A nanobody against ferrous iron transport protein A

The target was ferrous iron transport protein A from Clostridium, a small protein associated with bacterial iron uptake. The site took in both ends of its chain, a strand with the loop that follows it, and parts of two helices. The binder was a nanobody, a single antibody domain with three binding loops, CDR1 to CDR3. Nothing here rests on measurement, as all structures and outcomes were predicted.

The target sequence was: MLPINLVKEGEIVEIQKLALKEDFAKRMMEIGLVAGNKITVVKNDGRCIIISIGESRFALDMTLARKIMIKE

The starting nanobody was: QVQLQESGGGLVQAGGSLRLSCAASGYSISNYVMAWYRQAPGKEREFVAAISDSGYTIYADSVKGRFTISRDNAKNTVYLQMNSLKPEDTAVYYCAAIPVSDDDDDDYWGQGTQVTVSS

Here is the predicted structure of the unmutated complex.
Amino acid sequence: MLPINLVKEGEIVEIQKLALKEDFAKRMMEIGLVAGNKITVVKNDGRCIIISIGESRFALDMTLARKIMIKE
Amino acid sequence: QVQLQESGGGLVQAGGSLRLSCAASGYSISNYVMAWYRQAPGKEREFVAAISDSGYTIYADSVKGRFTISRDNAKNTVYLQMNSLKPEDTAVYYCAAIPVSDDDDDDYWGQGTQVTVSS
């Protein structure tokens, strides 16, 4: 599995798991960061990532992005 | 915790090759995404290559086709084979270990090894 910060912008990826403690993982799952869900990396400039989950967009810092593990 | 030590850097002519090694100690790297980053003077650190815990590889566009990342979990070591080197590849190269589990929140970094490519 790979952290989402290594995904190039424009790609669609599938979440495999969150490498986060239970409380933080629960909050992230509420916005749709759930195993098996597909998301789009809208922007990745190496400093921050913007992802799209359905119609919503979220900005992630690199610390959080390294904890979102995607299927290869 | 994982301790990482890079080696294999040096001075090489353009068009030449180098092989970097990253020896890990403390924990097995089998549950880590292993990566190489580089930083040239006056520039931000940039991604070079990564290899997943299952062996899947990703490369920055600037090095694709010239560099090969590999891992040997039995030796607890990650390699970067760098071919067709260019002066633009001159940088300090860092090995990184990114945990895939939630029981280790830290990324681990080596001290870096200098690669200098003369024109």

Residues are numbered sequentially along each chain, not by an antibody scheme. In the starting model, binder Val33, Phe47, Tyr56, Ile58 and Ile98 covered a hydrophobic patch formed by target Leu2, Pro3 and Leu6. CDR2 also met the target's terminal Glu72, while the acidic CDR3 ran past target Lys17, Arg66 and Lys67. Each step was built on the best design so far and compared with it.

The first step was D102G+D105F, and according to the structural model it greatly decreased binding. Binder Asp102 had rested against target Ala19 and Leu20, and Asp105 had made a backbone hydrogen bond to target Lys67. The variant could not be placed reliably, so its contacts were unknown. Removing two acids beside a lysine-rich surface may have been costly.

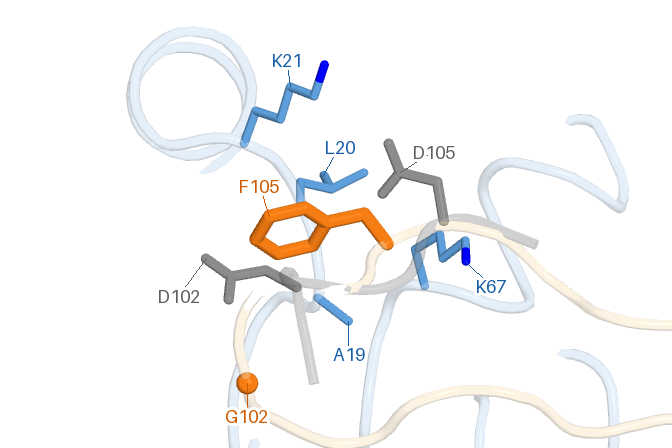
D102G+D105F near target Ala19, Leu20, Lys21 and Lys67, with old side chains gray, new ones orange and target residues blue. Here and below, any dashes link polar atoms that lie close in one sampled model; some don't hold up in repeat predictions, and the text doesn't count them.

Relative to the starting design, A50M+D106I made the predicted interaction much weaker. Binder Ala50 had only grazed target Leu6, as Asp106 had target Lys67, and no dependable complex emerged afterward. Crowding by methionine and the loss of an acid were both plausible causes.

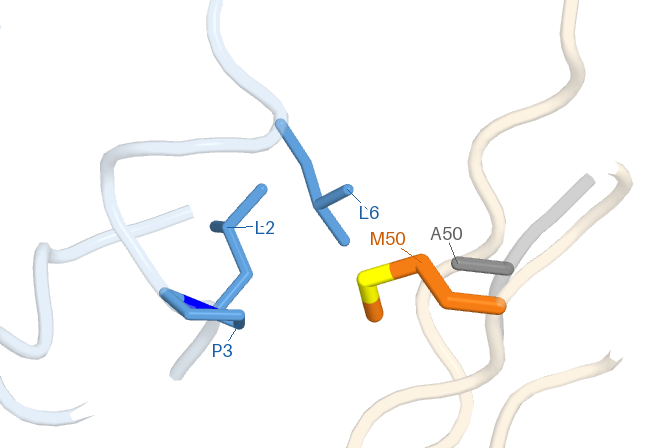
A50M beside target Leu2, Pro3 and Leu6.

Variant S54K had lower predicted affinity. Binder Ser54 had hydrogen-bonded to target Glu72, and although lysine might seem a natural partner for glutamate, the variant's position became uncertain. A short hydroxyl group probably fitted here better than a long, flexible cation.

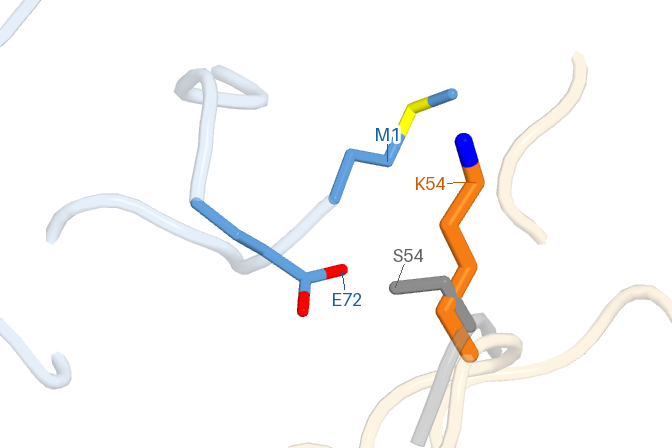
S54K with target Met1 and Glu72.

The binder was next modified through V33T+D105N, and its computed affinity fell. Binder Val33 had sat against target Leu2 and Pro3, and Asp105 had bonded through the backbone to target Lys67. Threonine brought polarity to a greasy patch and asparagine removed a charge, but with paired edits and no trustworthy structure, neither could be singled out.

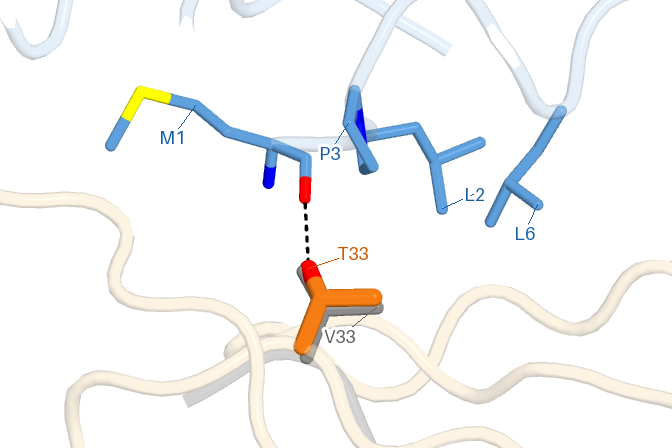
V33T among target Met1, Leu2, Pro3 and Leu6.

If you made S101Q in this binder, predicted binding went down. Binder Ser101 had merely brushed target Lys17 and Ala19, and the glutamine variant had no clear placement. Such slight contacts did not explain the loss.

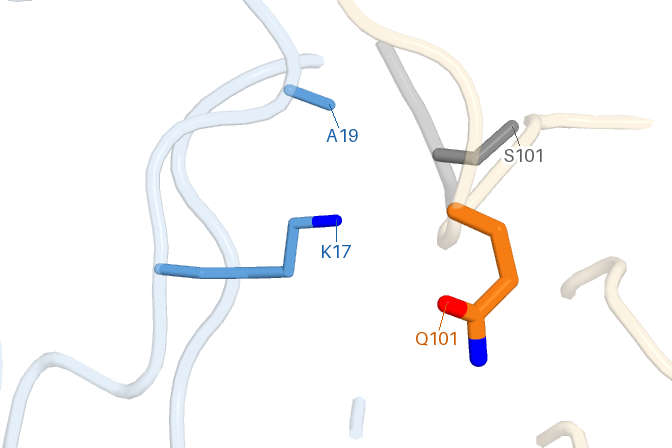
S101Q near target Lys17 and Ala19.

In silico, D53E+Y56F+I58A lowered affinity sharply. Binder Asp53 had hydrogen-bonded to the backbone of target Met1, Tyr56 had lain against target Leu2 and Glu72, and Ile58 had also touched that leucine. The new contacts could not be read. Cutting isoleucine back to alanine removed the most hydrophobic surface, making it a reasonable suspect.

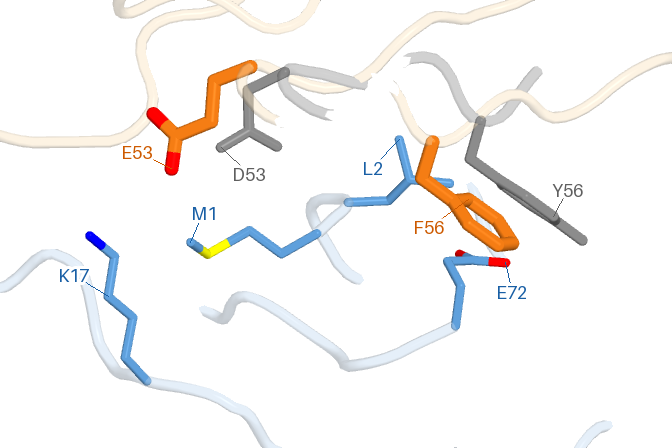
D53E+Y56F with target Met1, Leu2, Lys17 and Glu72.

According to the model, S52Q+P99F decreased binding by a wide margin. Binder Ser52 had both touched target Leu2 and hydrogen-bonded to target Glu72, while Pro99 had skimmed target Lys67 and Met69. No convincing arrangement remained. Glutamine may have been too long for the serine's space, and replacing proline may have reshaped CDR3.

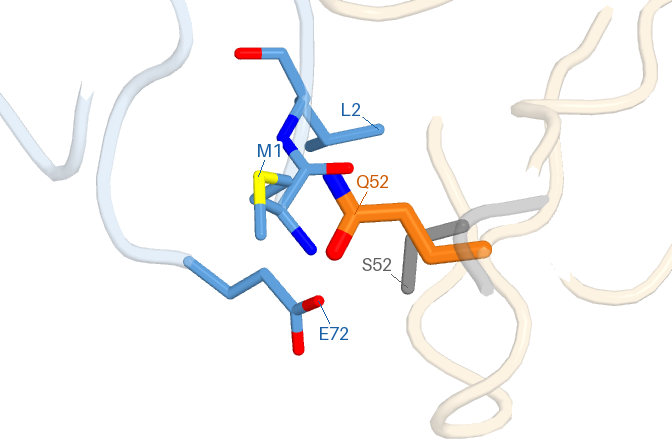
S52Q, laid onto the earlier design's pose, with target Met1, Leu2 and Glu72.

Relative to the best design so far, still the start, V33I made the modelled interaction far weaker. Binder Val33 had fitted against target Leu2 and Pro3, and one extra carbon left the nanobody without a well-defined position. Since isoleucine is also hydrophobic, this suggested a tight limit on size.

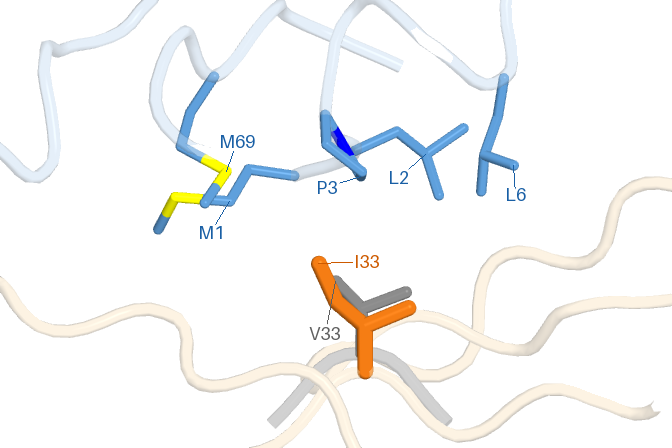
V33I among target Met1, Leu2, Pro3, Leu6 and Met69.

Variant D53S+D102E had much lower predicted affinity. Binder Asp53 had bonded to the backbone of target Met1, and Asp102 had leaned on target Ala19 and Leu20. The replacements could not be located with confidence, and this step alone could not divide the cost between them.

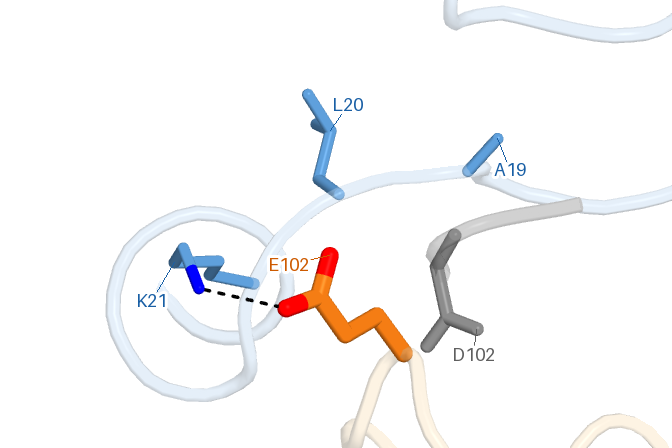
D102E beside target Ala19, Leu20 and Lys21.

The next modification was Y32L+S52N+S101D, and computed affinity fell steeply. Binder Tyr32 had lacked a steady partner and Ser101 had scarcely reached the target, whereas Ser52 had engaged target Leu2 and Glu72. The resulting complex was uncertain. Disturbing position 52 was the most direct explanation, though the other edits could have contributed.

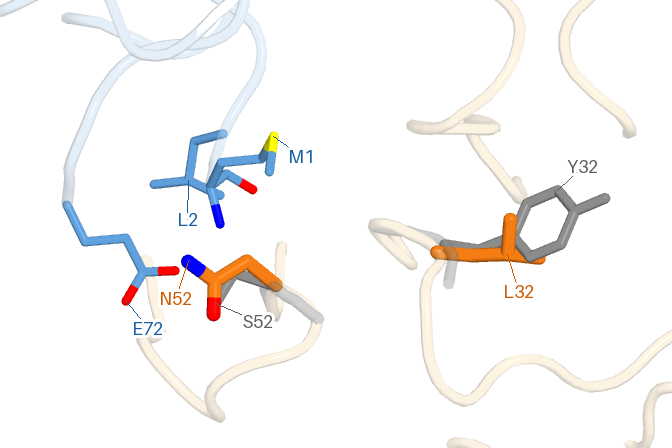
Y32L+S52N, laid onto the earlier design's pose, with target Met1, Leu2 and Glu72.

If you made D102E alone, predicted binding went up. Binder Glu102 kept the aspartate's contacts with target Ala19 and Leu20 and added a salt bridge to target Lys17, presumably because the extra methylene brought the charge within reach. This also pointed to D53S as the harmful half of the earlier pair. D102E was carried forward in the best design so far.

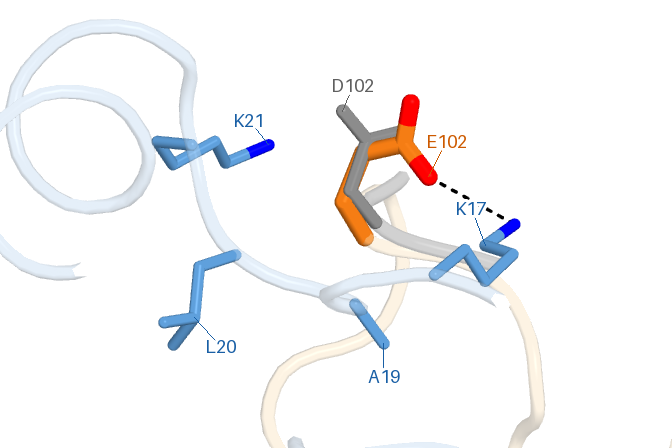
D102E with target Lys17, Ala19, Leu20 and Lys21.

In silico, S54R+Y56F lowered affinity. Binder Phe56 lay against target Leu2 and Glu72 just as tyrosine had. Binder Arg54, however, lost the serine's hydrogen bond and made only glancing contact with target Met1, Gln16 and Glu72. Together with the lysine result, this suggested that an opposite charge was no substitute for a well-placed hydroxyl.

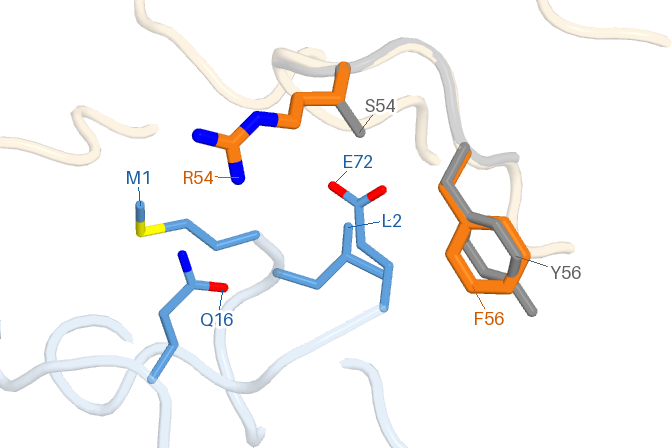
S54R+Y56F near target Met1, Leu2, Gln16 and Glu72.

According to the structural model, D53H+Y59W+P99Y decreased binding severely. Binder Asp53 had held the backbone of target Met1, while Tyr59 had lightly touched target Lys8, and Pro99 target Lys67 and Met69. No reliable geometry followed. Either losing the acid at 53 or adding bulky rings could have been responsible.

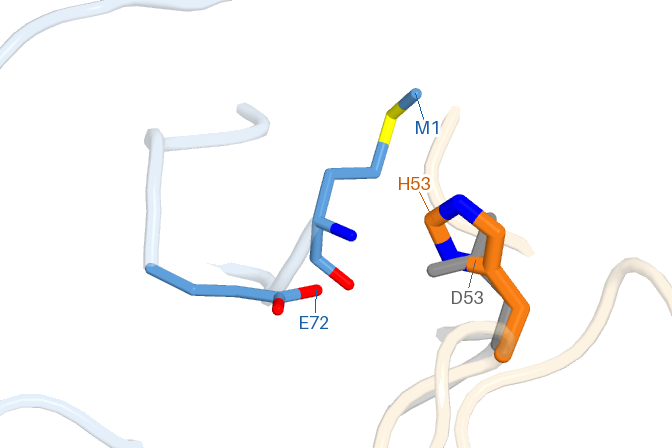
D53H, laid onto the earlier design's pose, with target Met1 and Glu72.

Relative to the best design so far, D53S+I58V+D104E made the predicted interaction much weaker. Binder Ile58 had by now been touching both target Leu2 and Leu6, and Asp104 had made a backbone hydrogen bond to target Lys67. The variant's contacts were unresolved. D53S was already under suspicion, and the shorter valine may have covered the leucines less well.

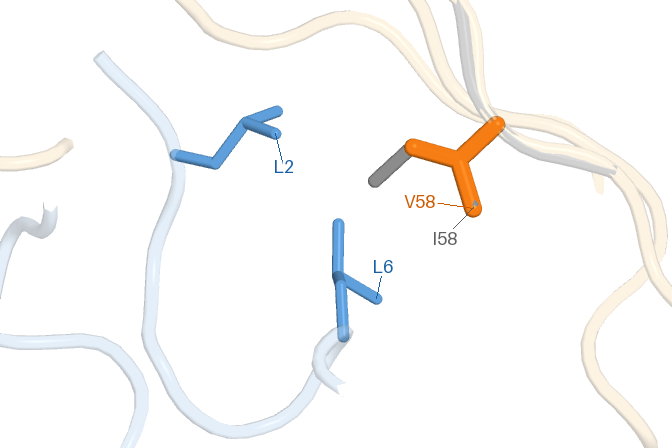
I58V, laid onto the earlier design's pose, with target Leu2 and Leu6.

Variant S52Y+S54V+E102M had far lower computed affinity. It replaced both binder serines that had hydrogen-bonded to target Glu72, along with the glutamate paired with target Lys17. The model settled on no clear complex, plausibly because polar anchors had gone from two loops at once.

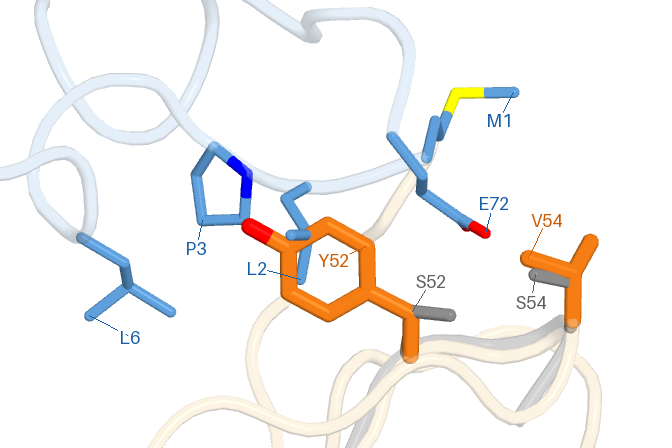
S52Y+S54V, laid onto the earlier design's pose, with target Met1, Leu2, Pro3, Leu6 and Glu72.

The binder was then modified through V33I+S52Y, and its predicted affinity dropped a long way. Binder Val33 and Ser52 had both adjoined target Leu2, and their larger replacements gave no credible fit. V33I had been damaging alone, and a tyrosine nearby probably did nothing to relieve the crowding.

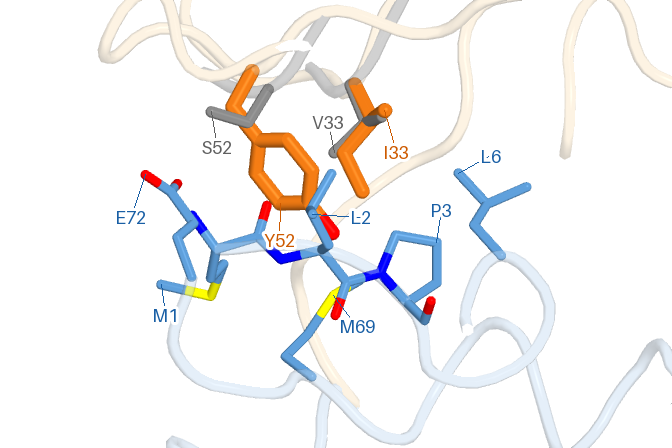
V33I+S52Y, laid onto the earlier design's pose, with target Met1, Leu2, Pro3, Leu6, Met69 and Glu72.

If you made D53E+T57R+V100T, modelled binding went up. Binder Glu53 kept the hydrogen bond to the backbone of target Met1 and now also nestled against that residue, though it remained near the like charge of target Glu72. Binder Thr100 preserved valine's contacts with target Met1 and Met69 and its backbone hydrogen bond to target Lys17. Position 57 had no steady target contact before or after. The added packing at 53 may have helped, but no variant isolated it. All three edits were carried forward.

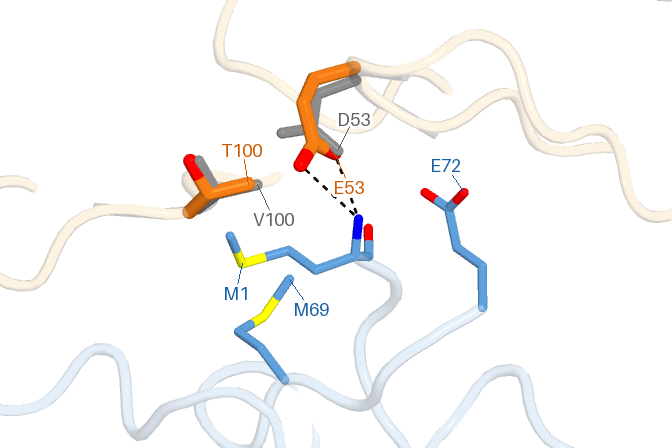
D53E+V100T with target Met1, Met69 and Glu72.

In silico, A50W+S101L+D103N lowered affinity greatly. All three binder residues had made only faint contact, Ala50 with target Leu6, Ser101 with target Lys17 and Ala19, and Asp103 with target Lys21. The variant could not be positioned securely. As with the earlier enlargements at 50 and 101, light contact may not have meant spare room.

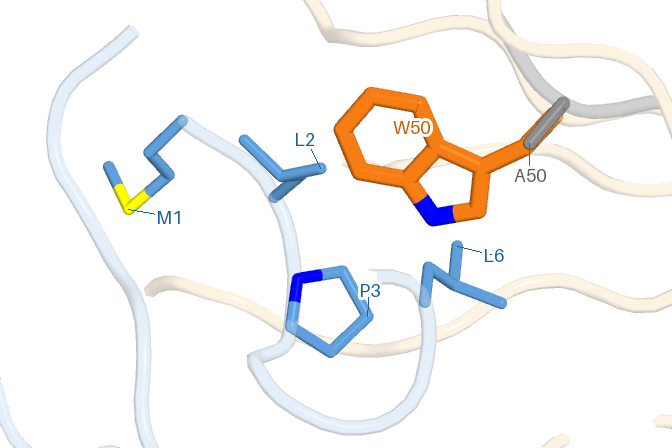
A50W beside target Met1, Leu2, Pro3 and Leu6.

Relative to the best design so far, Y59D+D104E made the predicted interaction stronger. Binder Asp59 only grazed target Lys8, as tyrosine had, and Glu104 retained the backbone hydrogen bond to target Lys67. Elsewhere, the unedited binder Asp106 gained a salt bridge to target Arg66. A small shift in CDR3, or more negative charge near target Lys8, might have accounted for the gain. Both edits were kept.

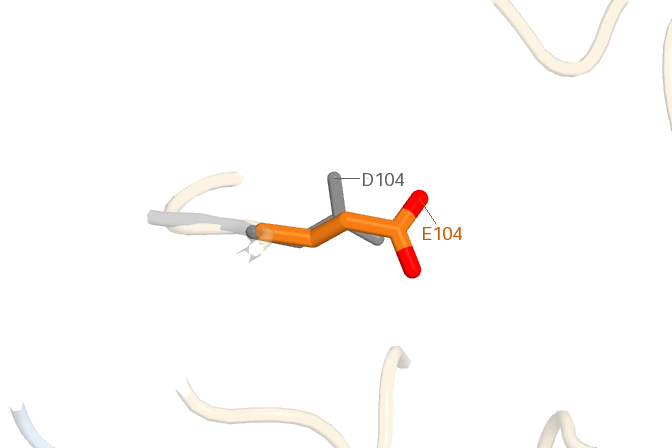
D104E, with no target residue close enough to be drawn.

The best design overall therefore carried D53E+T57R+Y59D+V100T+D102E+D104E. It was predicted to bind far better than the start, and its interface was modelled with confidence.

Its sequence was: QVQLQESGGGLVQAGGSLRLSCAASGYSISNYVMAWYRQAPGKEREFVAAISESGYRIDADSVKGRFTISRDNAKNTVYLQMNSLKPEDTAVYYCAAIPTSEDEDDDYWGQGTQVTVSS

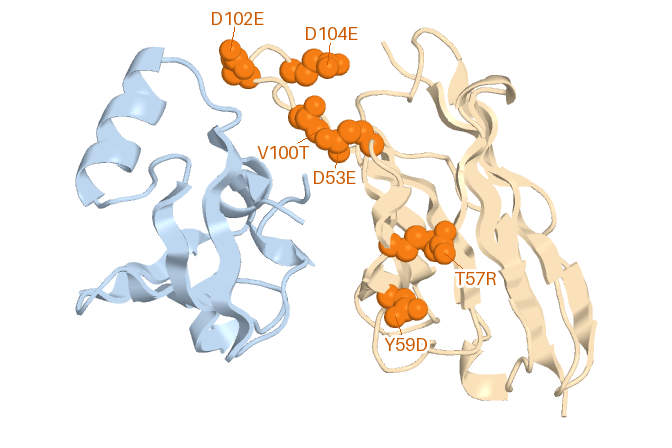
The whole final complex, with the target pale blue, the binder pale orange and side chains that differ from the start as orange spheres.

So what did the predictions favor against this target? At the center they favored a closely fitted hydrophobic cover for target Leu2, Pro3 and Leu6, supplied by binder Val33, Phe47, Tyr56, Ile58 and Ile98. Beside it, they favored small serines at binder positions 52 and 54 to bond with target Glu72, and an acid at 53 to meet the backbone of target Met1. At binder position 100, either valine or threonine supported packing against that methionine and a backbone bond to target Lys17.

Around this center, they favored acids able to reach the target's basic residues. Binder Glu102 paired with target Lys17, binder Asp106 and Asp107 with target Arg66, and the framework's Asp61 and Glu44 with target Lys8 and Arg47, respectively. Binder Glu104 and Asp105 added backbone hydrogen bonds to target Lys67.

The clearest things to avoid in the binder were extra bulk at 33 or 101, a long cation at 54, and serine at 53. Larger residues at 50, 52 or 99 and smaller ones at 58 also fared badly, though only tested alongside other edits. Overall, the predictions favored keeping the snug center intact and adjusting the length and placement of the acidic side chains around it.